# A four-helix minibinder on UPF0201 protein NCS_11907

## How the starting design sits

The target is UPF0201 protein NCS_11907 from Nitrososphaerota, and the binder is a 65-residue minibinder. Every structure and every outcome here is computed: none of these binders has been made or tested, and the binding effects are predictions.

Target sequence: MDELKIPNVVCKIEVYAAVNPSEDPDKVRLAVSHVILETDYQYKEGSIKATSNQLNSLVKIQETIKKHRTNKIYRRQMRFNTKGDTTWFYLNKQAAFVDVIAACEEAEESAMGPIKVILHSKDLDKVVDWLAPEMTE

Starting binder sequence: SEIEELAEESGLDPTAAKILRAALKGPPKVRRLAEEFLEELRKHRGDPKKGKKALEAFNEALMSP

Structure prediction before any mutation:
């Protein structure tokens, strides 16, 4: 199967990143923009919020997972965090600012809080399988 | 590489080395912060407490106005 092909499924994507008092909101927004594409942004209650209804917004993350073979890390987090039609995972915020996509297993691994990526879909397993395909070799 | 070795000797997560390497290729302000961080790691080679403090200072400066 062509794992780069975006599946025809509905998925809502919500991304949150805290803006601590010592941080520049524009830098936090830029960090989010480096990891999530084609989103609408808002600054709400001390956080940057980005939203999208297109899996295309996750392509940069998907390509990085494939390139670095970090599938098991992301799958483990998403399986652990699944509740109904929703799951989520963390990315390192400082890494994102310098255009590095790196998973955080714990929120504390990102010094000033992580970027949280939340996925909602009735076909969540198809989304997860596209984003971080299971490696059976 | 020196960056990966310094991070390991300072008890830092491999992600810290990735961030530092990327920052050294960044815009001038980001590069200057990365160079200061690298200098602190070299200065306090093998000291996890000083290495963690240097990382915290770098992360805070990176995201500040």
């Amino acid at each position: 199967m062509d794992e780069l092909k975006i599946p025809n499924v509905v998925c809502k994507i919500e991304v949150y990143a805290a803006v601590n008092p010592s941080e520049d909101p524009d830098k936090v927004r830029l960090a989010v923009s480096h990891v999530i594409l084609e989103t609408d942004y808002q600054y709400k209650e001390g956080s940057i919020k980005a939203t999208s209804n297109q899996l295309n917004s996750l392509v940069k993350i998907q390509e990085t997972i494939k390139k670095h073979r970090t599938n098991k890390i992301y799958r483990r987090q998403m399986r652990f965090n699944t509740k109904g039609d929703t799951t989520w995972f963390y990315l390192n915020k400082q890494a994102a600012f310098v255009d590095v996509i790196a998973a955080c297993e714990e929120a504390e691994e990102s010094a000033m809080g992580p970027i949280k990526v939340i996925l909602h879909s009735k076909d969540l397993d198809k989304v997860v399988d596209w984003l971080a395909p299971e490696m059976t070799e | 590489s020196e960056i990966e070795e310094l991070a390991e000797e300072s008890g830092l997560d491999p992600t810290a080395a990735k961030i530092l390497r990327a920052a050294l290729k960044g815009p001038p302000k980001v590069r200057r912060l990365a160079e200061e961080f690298l200098e602190e790691l070299r200065k306090h080679r093998g000291d996890p407490k000083k290495g963690k403090k240097a990382l915290e200072a770098f992360n805070e400066a990176l995201m500040s106005p």

The binder sits on the target mainly through its helices 2 and 4. From helix 2, Ile19 rests against the target's Gln94 and Ala95, and Ala22 against its Val98. From helix 4, Leu62 covers the target's Gln94, Phe97 and Val98, while Met63 reaches its Glu23, Lys27, Val28, Gln94 and Phe97. Asn59 lies beside the target's Gln94 and Ala111. The chain end adds polar contacts: the backbones of Leu62 and Ser64 hydrogen-bond to the target's Lys27, the backbone of Met63 pairs with that of Asp24, and Pro65 leans on Asp24.

## The chain end and the two main helices

The first variant carries V30N and S64A. Val30, on helix 3, lightly touches the target's Phe97 and Val98. Ser64, in the final loop, hydrogen-bonds through its side chain to the target's Ser22 backbone and through its own backbone to Lys27. The pair is favored by the calculation and becomes the working design. Asn30 keeps the light contacts, and Ala64 keeps only the backbone bond. The contacts do not explain the gain.

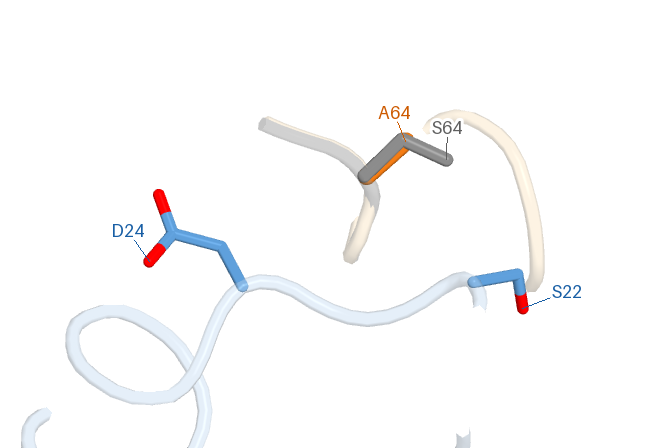
Close-up of S64A near the target's Ser22 and Asp24, with the old side chain gray, the new one orange and the target's residues blue. Throughout, dashed lines are the polar contacts of just the one model drawn; a bond that most other predictions lack is treated as absent in the text.

The next variant combines D13M and N59V. Asp13, in the loop before helix 2, has no steady target contact; Asn59, on helix 4, now touches only the target's Gln94. The pair is strongly disfavored by the calculation, so the working design stands. The modelled pose is too uncertain to give new contacts, or a reason.

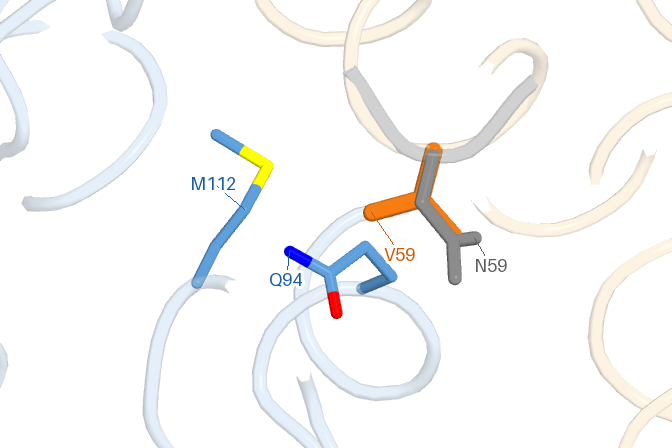
Close-up of N59V laid onto the earlier design's pose, near the target's Gln94 and Met112.

K18E, A23I and L62V come together next. On helix 2, Lys18 brushes the target's Val100 and Ala23 its Val98; on helix 4, Leu62 covers Phe97 and Val98 and bonds to Lys27 through its backbone. The trio is predicted to be highly deleterious and is dropped. Glu18 and Ile23 press more firmly on Val100 and Val98, but Val62 loses Val98 while keeping Phe97 and the backbone bond. The shorter valine probably fills less of that greasy surface.

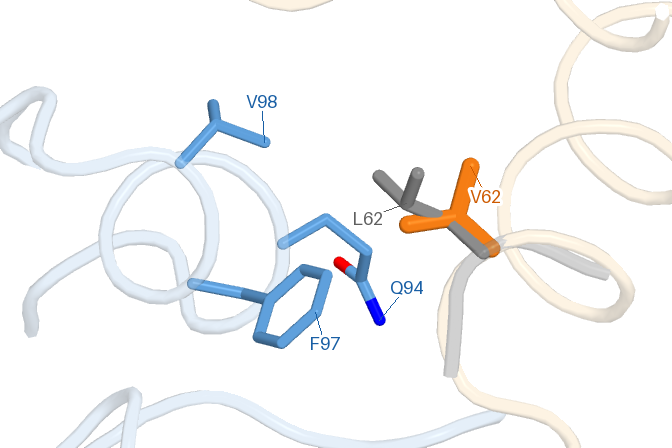
Close-up of L62V near the target's Gln94, Phe97 and Val98.

Another variant brings E56S, E60N and A64D. Glu56, on helix 4, touches nothing steadily, Glu60 grazes the target's Ser22 and Met112, and Ala64 holds Lys27 through its backbone. Together they are predicted to weaken binding greatly, and the working design is kept. Asn60 sits more closely on Met112, and Asp64 retains the backbone bond. These contacts do not account for so large a loss.

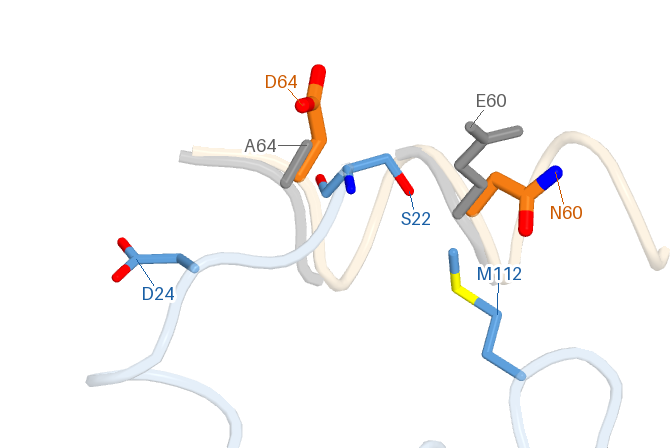
Close-up of A64D and E60N near the target's Ser22, Asp24 and Met112.

E56P and L62I are paired next. Glu56 still has no steady contact, and Leu62 still spans the target's Phe97 and Val98. This variant is predicted to bind more weakly, and neither change is carried forward. Ile62 keeps Phe97 and the backbone bond but loses Val98. Elsewhere, Lys18 gains Val100, Asn59 gains Ala111 and Met63 gains Met112, so added contacts do not offset the loss. Proline inside a helix may also carry a cost.

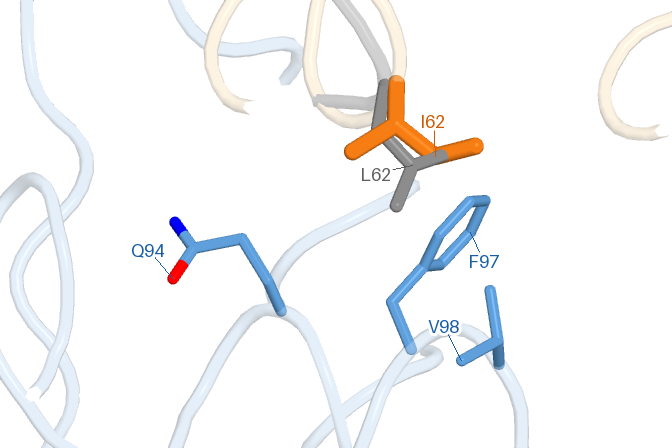
Close-up of L62I near the target's Gln94, Phe97 and Val98.

## Around Met63

A61V and M63Q fall side by side on helix 4. Ala61 only brushes the target's Lys27, whereas Met63 touches Glu23, Lys27, Val28, Gln94 and Phe97 and pairs backbone to backbone with Asp24. The combination is predicted to be severely harmful, and the working design remains. No dependable placement emerges for either new residue. A likely factor is the exchange of a greasy side chain for a polar one at a well-covered position.

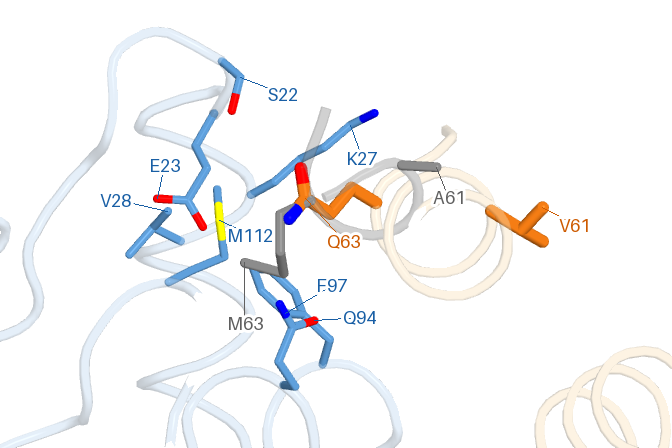
Close-up of M63Q and A61V near target residues including Glu23, Lys27, Val28, Gln94 and Phe97.

N30P, E60A and A61G make up the following variant. Asn30 lightly meets the target's Phe97 and Val98, Glu60 its Ser22 and Met112, and Ala61 its Lys27. The calculation disfavors the set by a wide margin; none of it is kept. Pro30 loses Val98, Ala60 loses both of its contacts, and Gly61 still grazes Lys27. Met63 also loses Gln94. Proline and glycine may disturb the helices that hold these contacts in place.

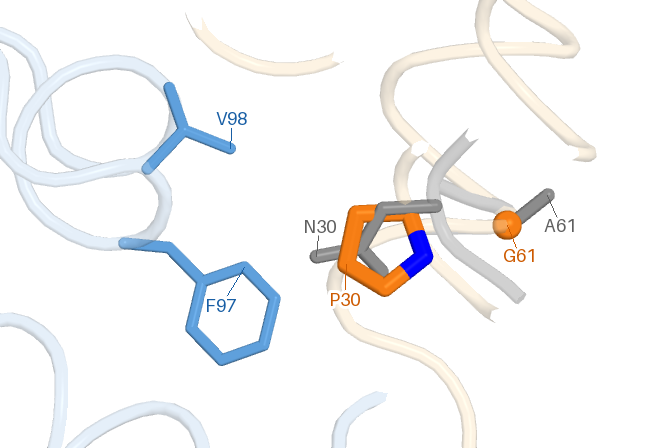
Close-up of N30P and A61G near the target's Phe97 and Val98.

E56I, N59F and A64E are tried together. Glu56 lacks a steady contact, Asn59 rests on the target's Gln94, and Ala64 holds Lys27 by its backbone. The result is predicted to be harmful, so the working design does not change. Phe59 still meets Gln94, Glu64 keeps the backbone bond and Ile56 touches nothing steadily, but Met63 loses Gln94. The bulk of phenylalanine may crowd that shared residue.

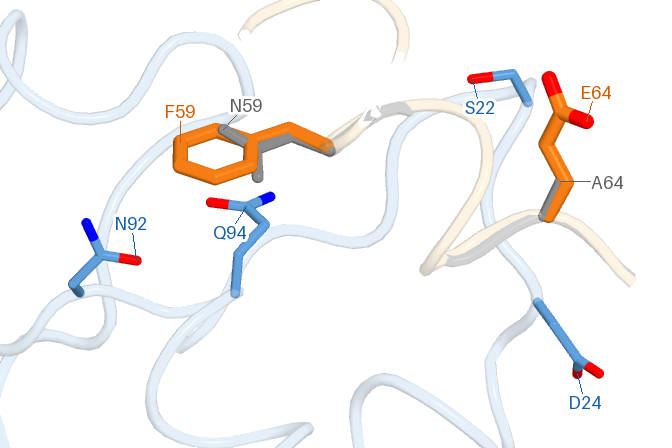
Close-up of A64E and N59F near the target's Ser22, Asp24, Asn92 and Gln94.

## The helix 2 face

Aromatic residues arrive with K18Y, I19W and L62W. Lys18 grazes the target's Val100, Ile19 now covers Gln94, Ala95 and Val98, and Leu62 lies on Phe97 and Val98. The trio is predicted to weaken binding greatly and is set aside. The model gives no trustworthy position for any of the three. Added bulk at closely packed positions is a plausible cause.

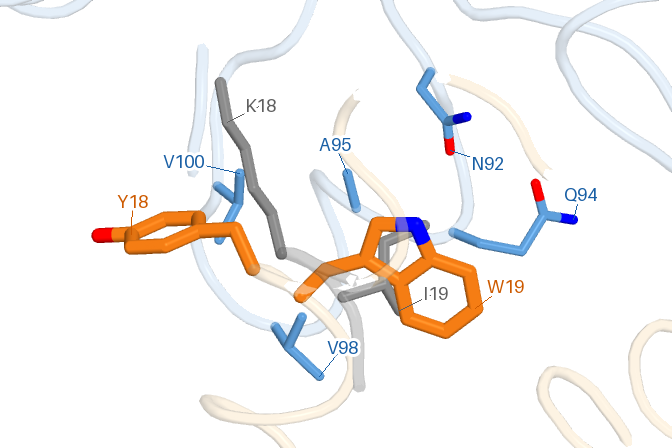
Close-up of I19W and K18Y near the target's Asn92, Gln94, Ala95, Val98 and Val100.

I19Q, E60D and A64V come next. Ile19 covers the target's Gln94, Ala95 and Val98, Glu60 grazes Ser22 and Met112, and Ala64 contributes its backbone bond to Lys27. They are predicted to be strongly deleterious, leaving the working design in place. Their new contacts cannot be read reliably. Polar glutamine probably suits the greasy Ala95 and Val98 less well than isoleucine.

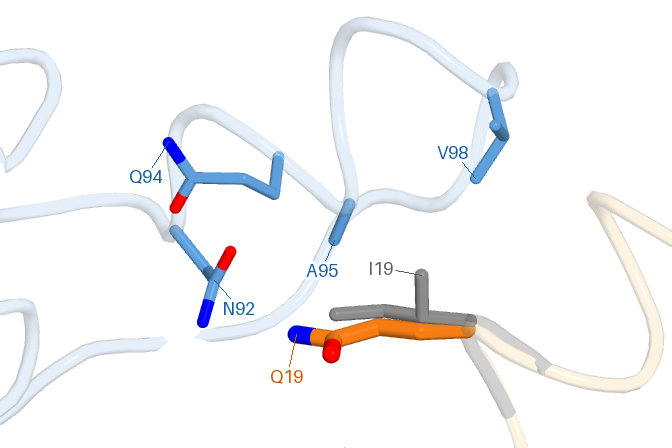
Close-up of I19Q laid onto the earlier design's pose, near the target's Asn92, Gln94, Ala95 and Val98.

K18M and A23W follow, both on helix 2. Lys18 lightly meets the target's Val100, and Ala23 its Val98. The calculation disfavors this pair heavily, and both original residues stay. Neither replacement settles into a dependable pose. Tryptophan is far larger than alanine and may not fit there.

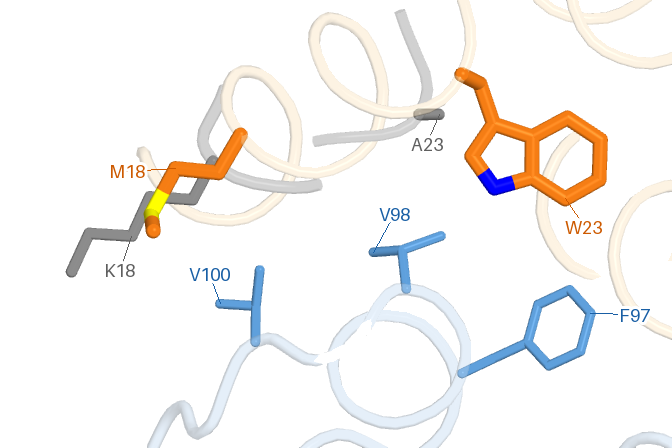
Close-up of A23W and K18M near the target's Phe97, Val98 and Val100.

The next variant has E8R on helix 1, T15V on helix 2 and K29E on helix 3. Glu8 and Lys29 have no steady target contact, while Thr15 rests on the target's Asn92. The set is predicted to strengthen binding, and all three changes enter the working design. Arg8 still touches nothing steadily. Val15 spreads lightly over Asn92, Ala95 and Ala102, and Glu29 forms a salt bridge with Lys27, a natural match of opposite charges. Met63 loses Gln94, however, and the separate contributions are unknown.

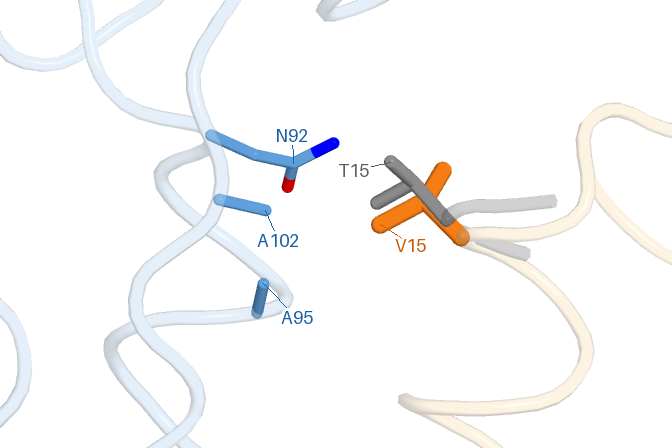
Close-up of T15V near the target's Asn92, Ala95 and Ala102.

V15I, A23E and E60K are combined on this new background. Val15 brushes the target's Asn92, Ala95 and Ala102, Ala23 its Val98, and Glu60 its Ser22 and Met112. The variant is predicted to bind far more weakly, so the changes go no further. No reliable new contacts can be described. A charged Glu23 beside greasy Val98 is one plausible problem.

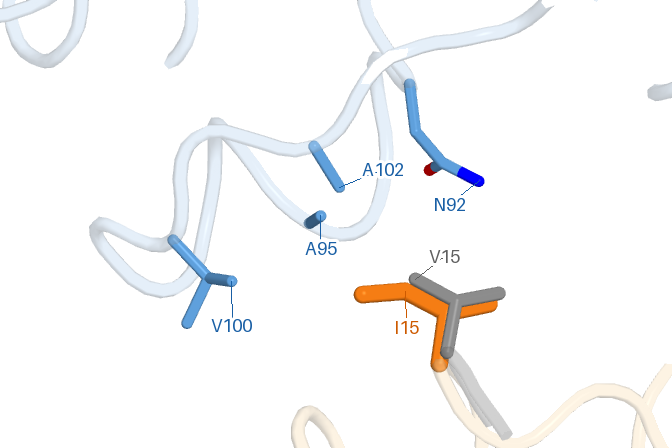
Close-up of V15I near the target's Asn92, Ala95, Val100 and Ala102.

## The loop before helix 2 and the outer side of helix 4

D13M and N59V return, now with L55Y. Asp13 and Leu55 have no steady target contact, and Asn59 rests on the target's Gln94. This time the calculation favors the variant, which becomes the working design. Met13 sits against Glu109, Tyr55 grazes Asn92 and Val59 keeps Gln94. Glu60 now rests on Met112, and Met63 regains Gln94. Removing Asp13's negative charge from near Glu109 may help, but the background and Tyr55 both differ from the earlier attempt.

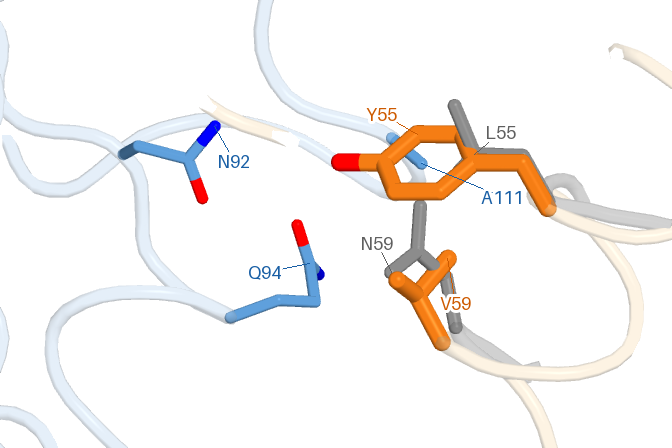
Close-up of N59V and L55Y near the target's Asn92, Gln94 and Ala111.

M13K and L62W are examined together. Met13 lies against the target's Glu109; Leu62 covers Phe97 and Val98 and holds Lys27 through its backbone. The pair is predicted to be very harmful and is not adopted. Lys13 only grazes Glu109 despite its opposite charge. Trp62 keeps the old contacts and adds Gln94, including a side-chain hydrogen bond to its backbone. Yet Ile19 loses Val98, Glu60 loses Met112 and Met63 loses Gln94, perhaps because the large ring displaces its neighbors.

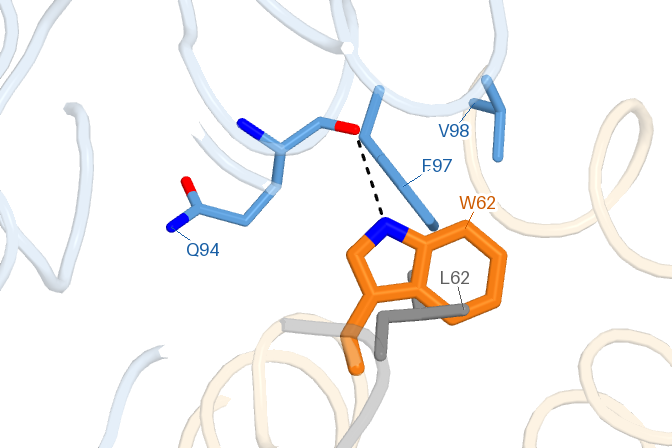
Close-up of L62W near the target's Gln94, Phe97 and Val98.

## Both helices and the chain end again

V15W, I19M and A23Y all change helix 2. Val15 now rests on the target's Asn92, Ile19 covers Gln94, Ala95 and Val98, and Ala23 brushes Val98. The trio is strongly disfavored by the calculation, and the working design is retained. The new side chains have no dependable placement. Two large aromatics on one helix face may be too bulky.

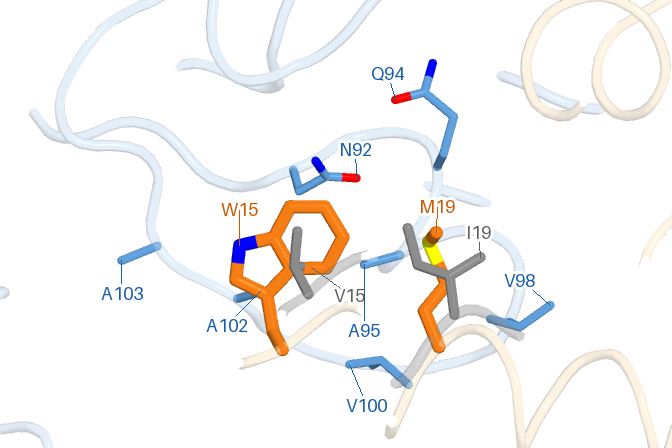
Close-up of I19M and V15W near target residues including Asn92, Gln94, Ala95 and Val98.

I19Y, M63N and P65N span helix 2, helix 4 and the final loop. Ile19 covers the target's Gln94, Ala95 and Val98. Met63 has its earlier contacts plus Met112, and Pro65 leans on Asp24. Together the changes are predicted to be severely deleterious, and none is retained. The pose is too uncertain to assign new contacts. Replacing Met63 with short, polar asparagine likely sacrifices greasy contact.

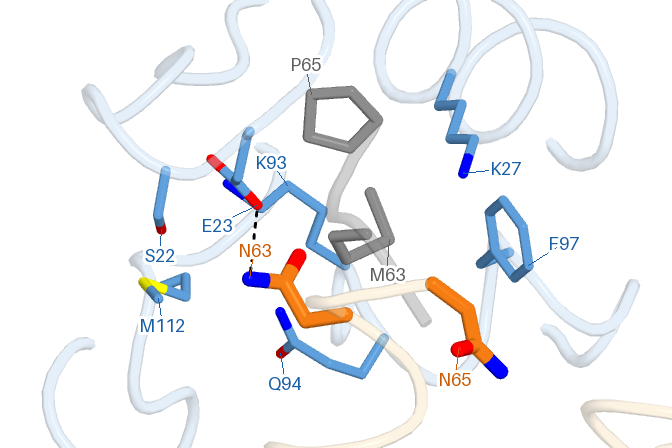
Close-up of M63N and P65N near target residues including Glu23, Lys27, Gln94, Phe97 and Met112.

V15M, N30K and E60F are next. Val15 rests on the target's Asn92, Asn30 lightly touches Phe97 and Val98, and Glu60 sits on Met112. The variant is predicted to weaken binding markedly, and the working design is unchanged. Met15 shifts to Ala102, Lys30 contacts Phe97 and hydrogen-bonds to its backbone, and Phe60 stays on Met112. Ile19 loses Val98, so the new contacts may come at the expense of the greasy center.

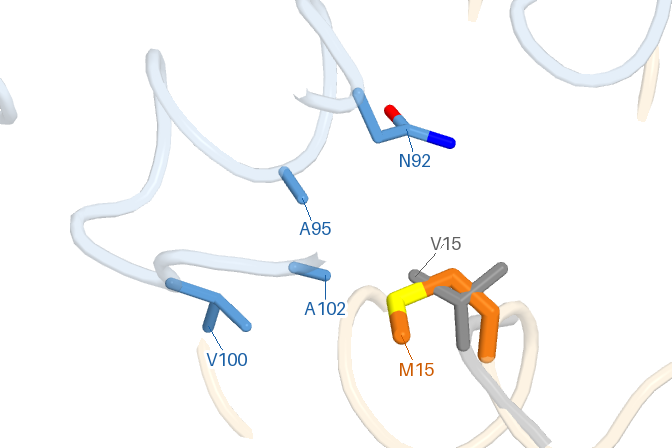
Close-up of V15M near the target's Asn92, Ala95, Val100 and Ala102.

I19F, V59L and P65D form another combination. Ile19 covers the target's Gln94, Ala95 and Val98, Val59 rests on Gln94, and Pro65 leans on Asp24. The calculation disfavors them strongly, and all three are left out. No trustworthy new contacts emerge. Asp65 would place a negative charge near negatively charged Asp24, a plausible source of repulsion.

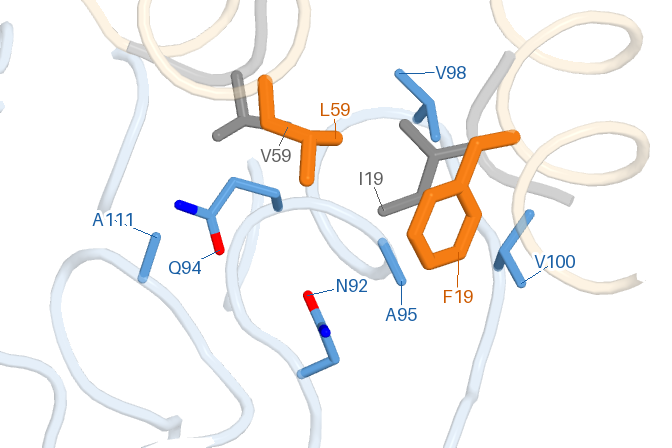
Close-up of I19F and V59L near target residues including Asn92, Gln94, Ala95, Val98 and Ala111.

## The overall best design

The best design is the one that gained D13M, L55Y and N59V, on top of V30N, S64A, E8R, T15V and K29E. It is predicted to bind far more tightly than the starting design, with a confidently modelled interface.

Final binder sequence: SEIEELARESGLMPVAAKILRAALKGPPENRRLAEEFLEELRKHRGDPKKGKKAYEAFVEALMAP

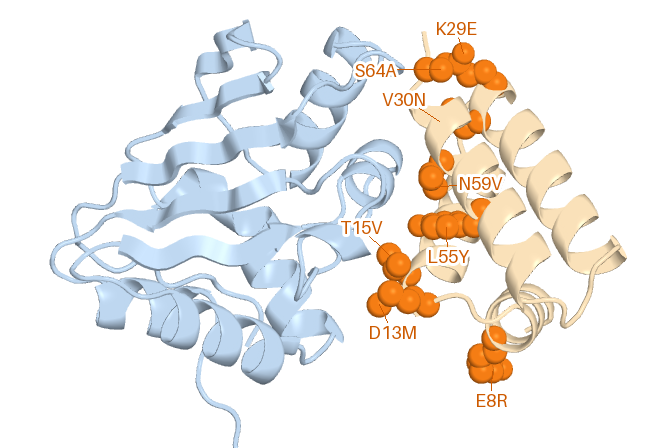
The whole final complex, with the target pale blue, the binder pale orange and the side chains that differ from the start shown as orange spheres.

## What this target wants from a binder

The predictions favor a greasy center facing the target's Gln94, Ala95, Phe97 and Val98. Ile19, Leu62 and Met63 carry much of it, with Ala22, never varied, against Val98. Every replacement tried at 19, 62 or 63 belongs to a disfavored variant, whether polar, aromatic or simply a different greasy shape. Since other changes always came along, the cost of each remains uncertain. Trp62 shows that extra contacts at one position need not help the whole.

Around this center, the predictions favor small or medium side chains: alanine at 23 and 64, and valine at 15 and 59. Larger residues at these positions appear only in disfavored combinations. Val59 itself appears in one disfavored and one favored variant, so its value may depend on its surroundings.

At the edges, Met13 against the target's Glu109 and Glu29 paired with its Lys27 both belong to favored variants, though neither was tested alone. Keeping Glu60 and Pro65 is the cautious choice, as their replacements appear only in disfavored sets. The backbone bonds from 62 and 64 to Lys27, and from 63 to Asp24, are worth preserving, but they survive in several disfavored variants and so are not sufficient. What the predictions disfavor most consistently is disturbing the greasy center, even when a change offers new contacts elsewhere.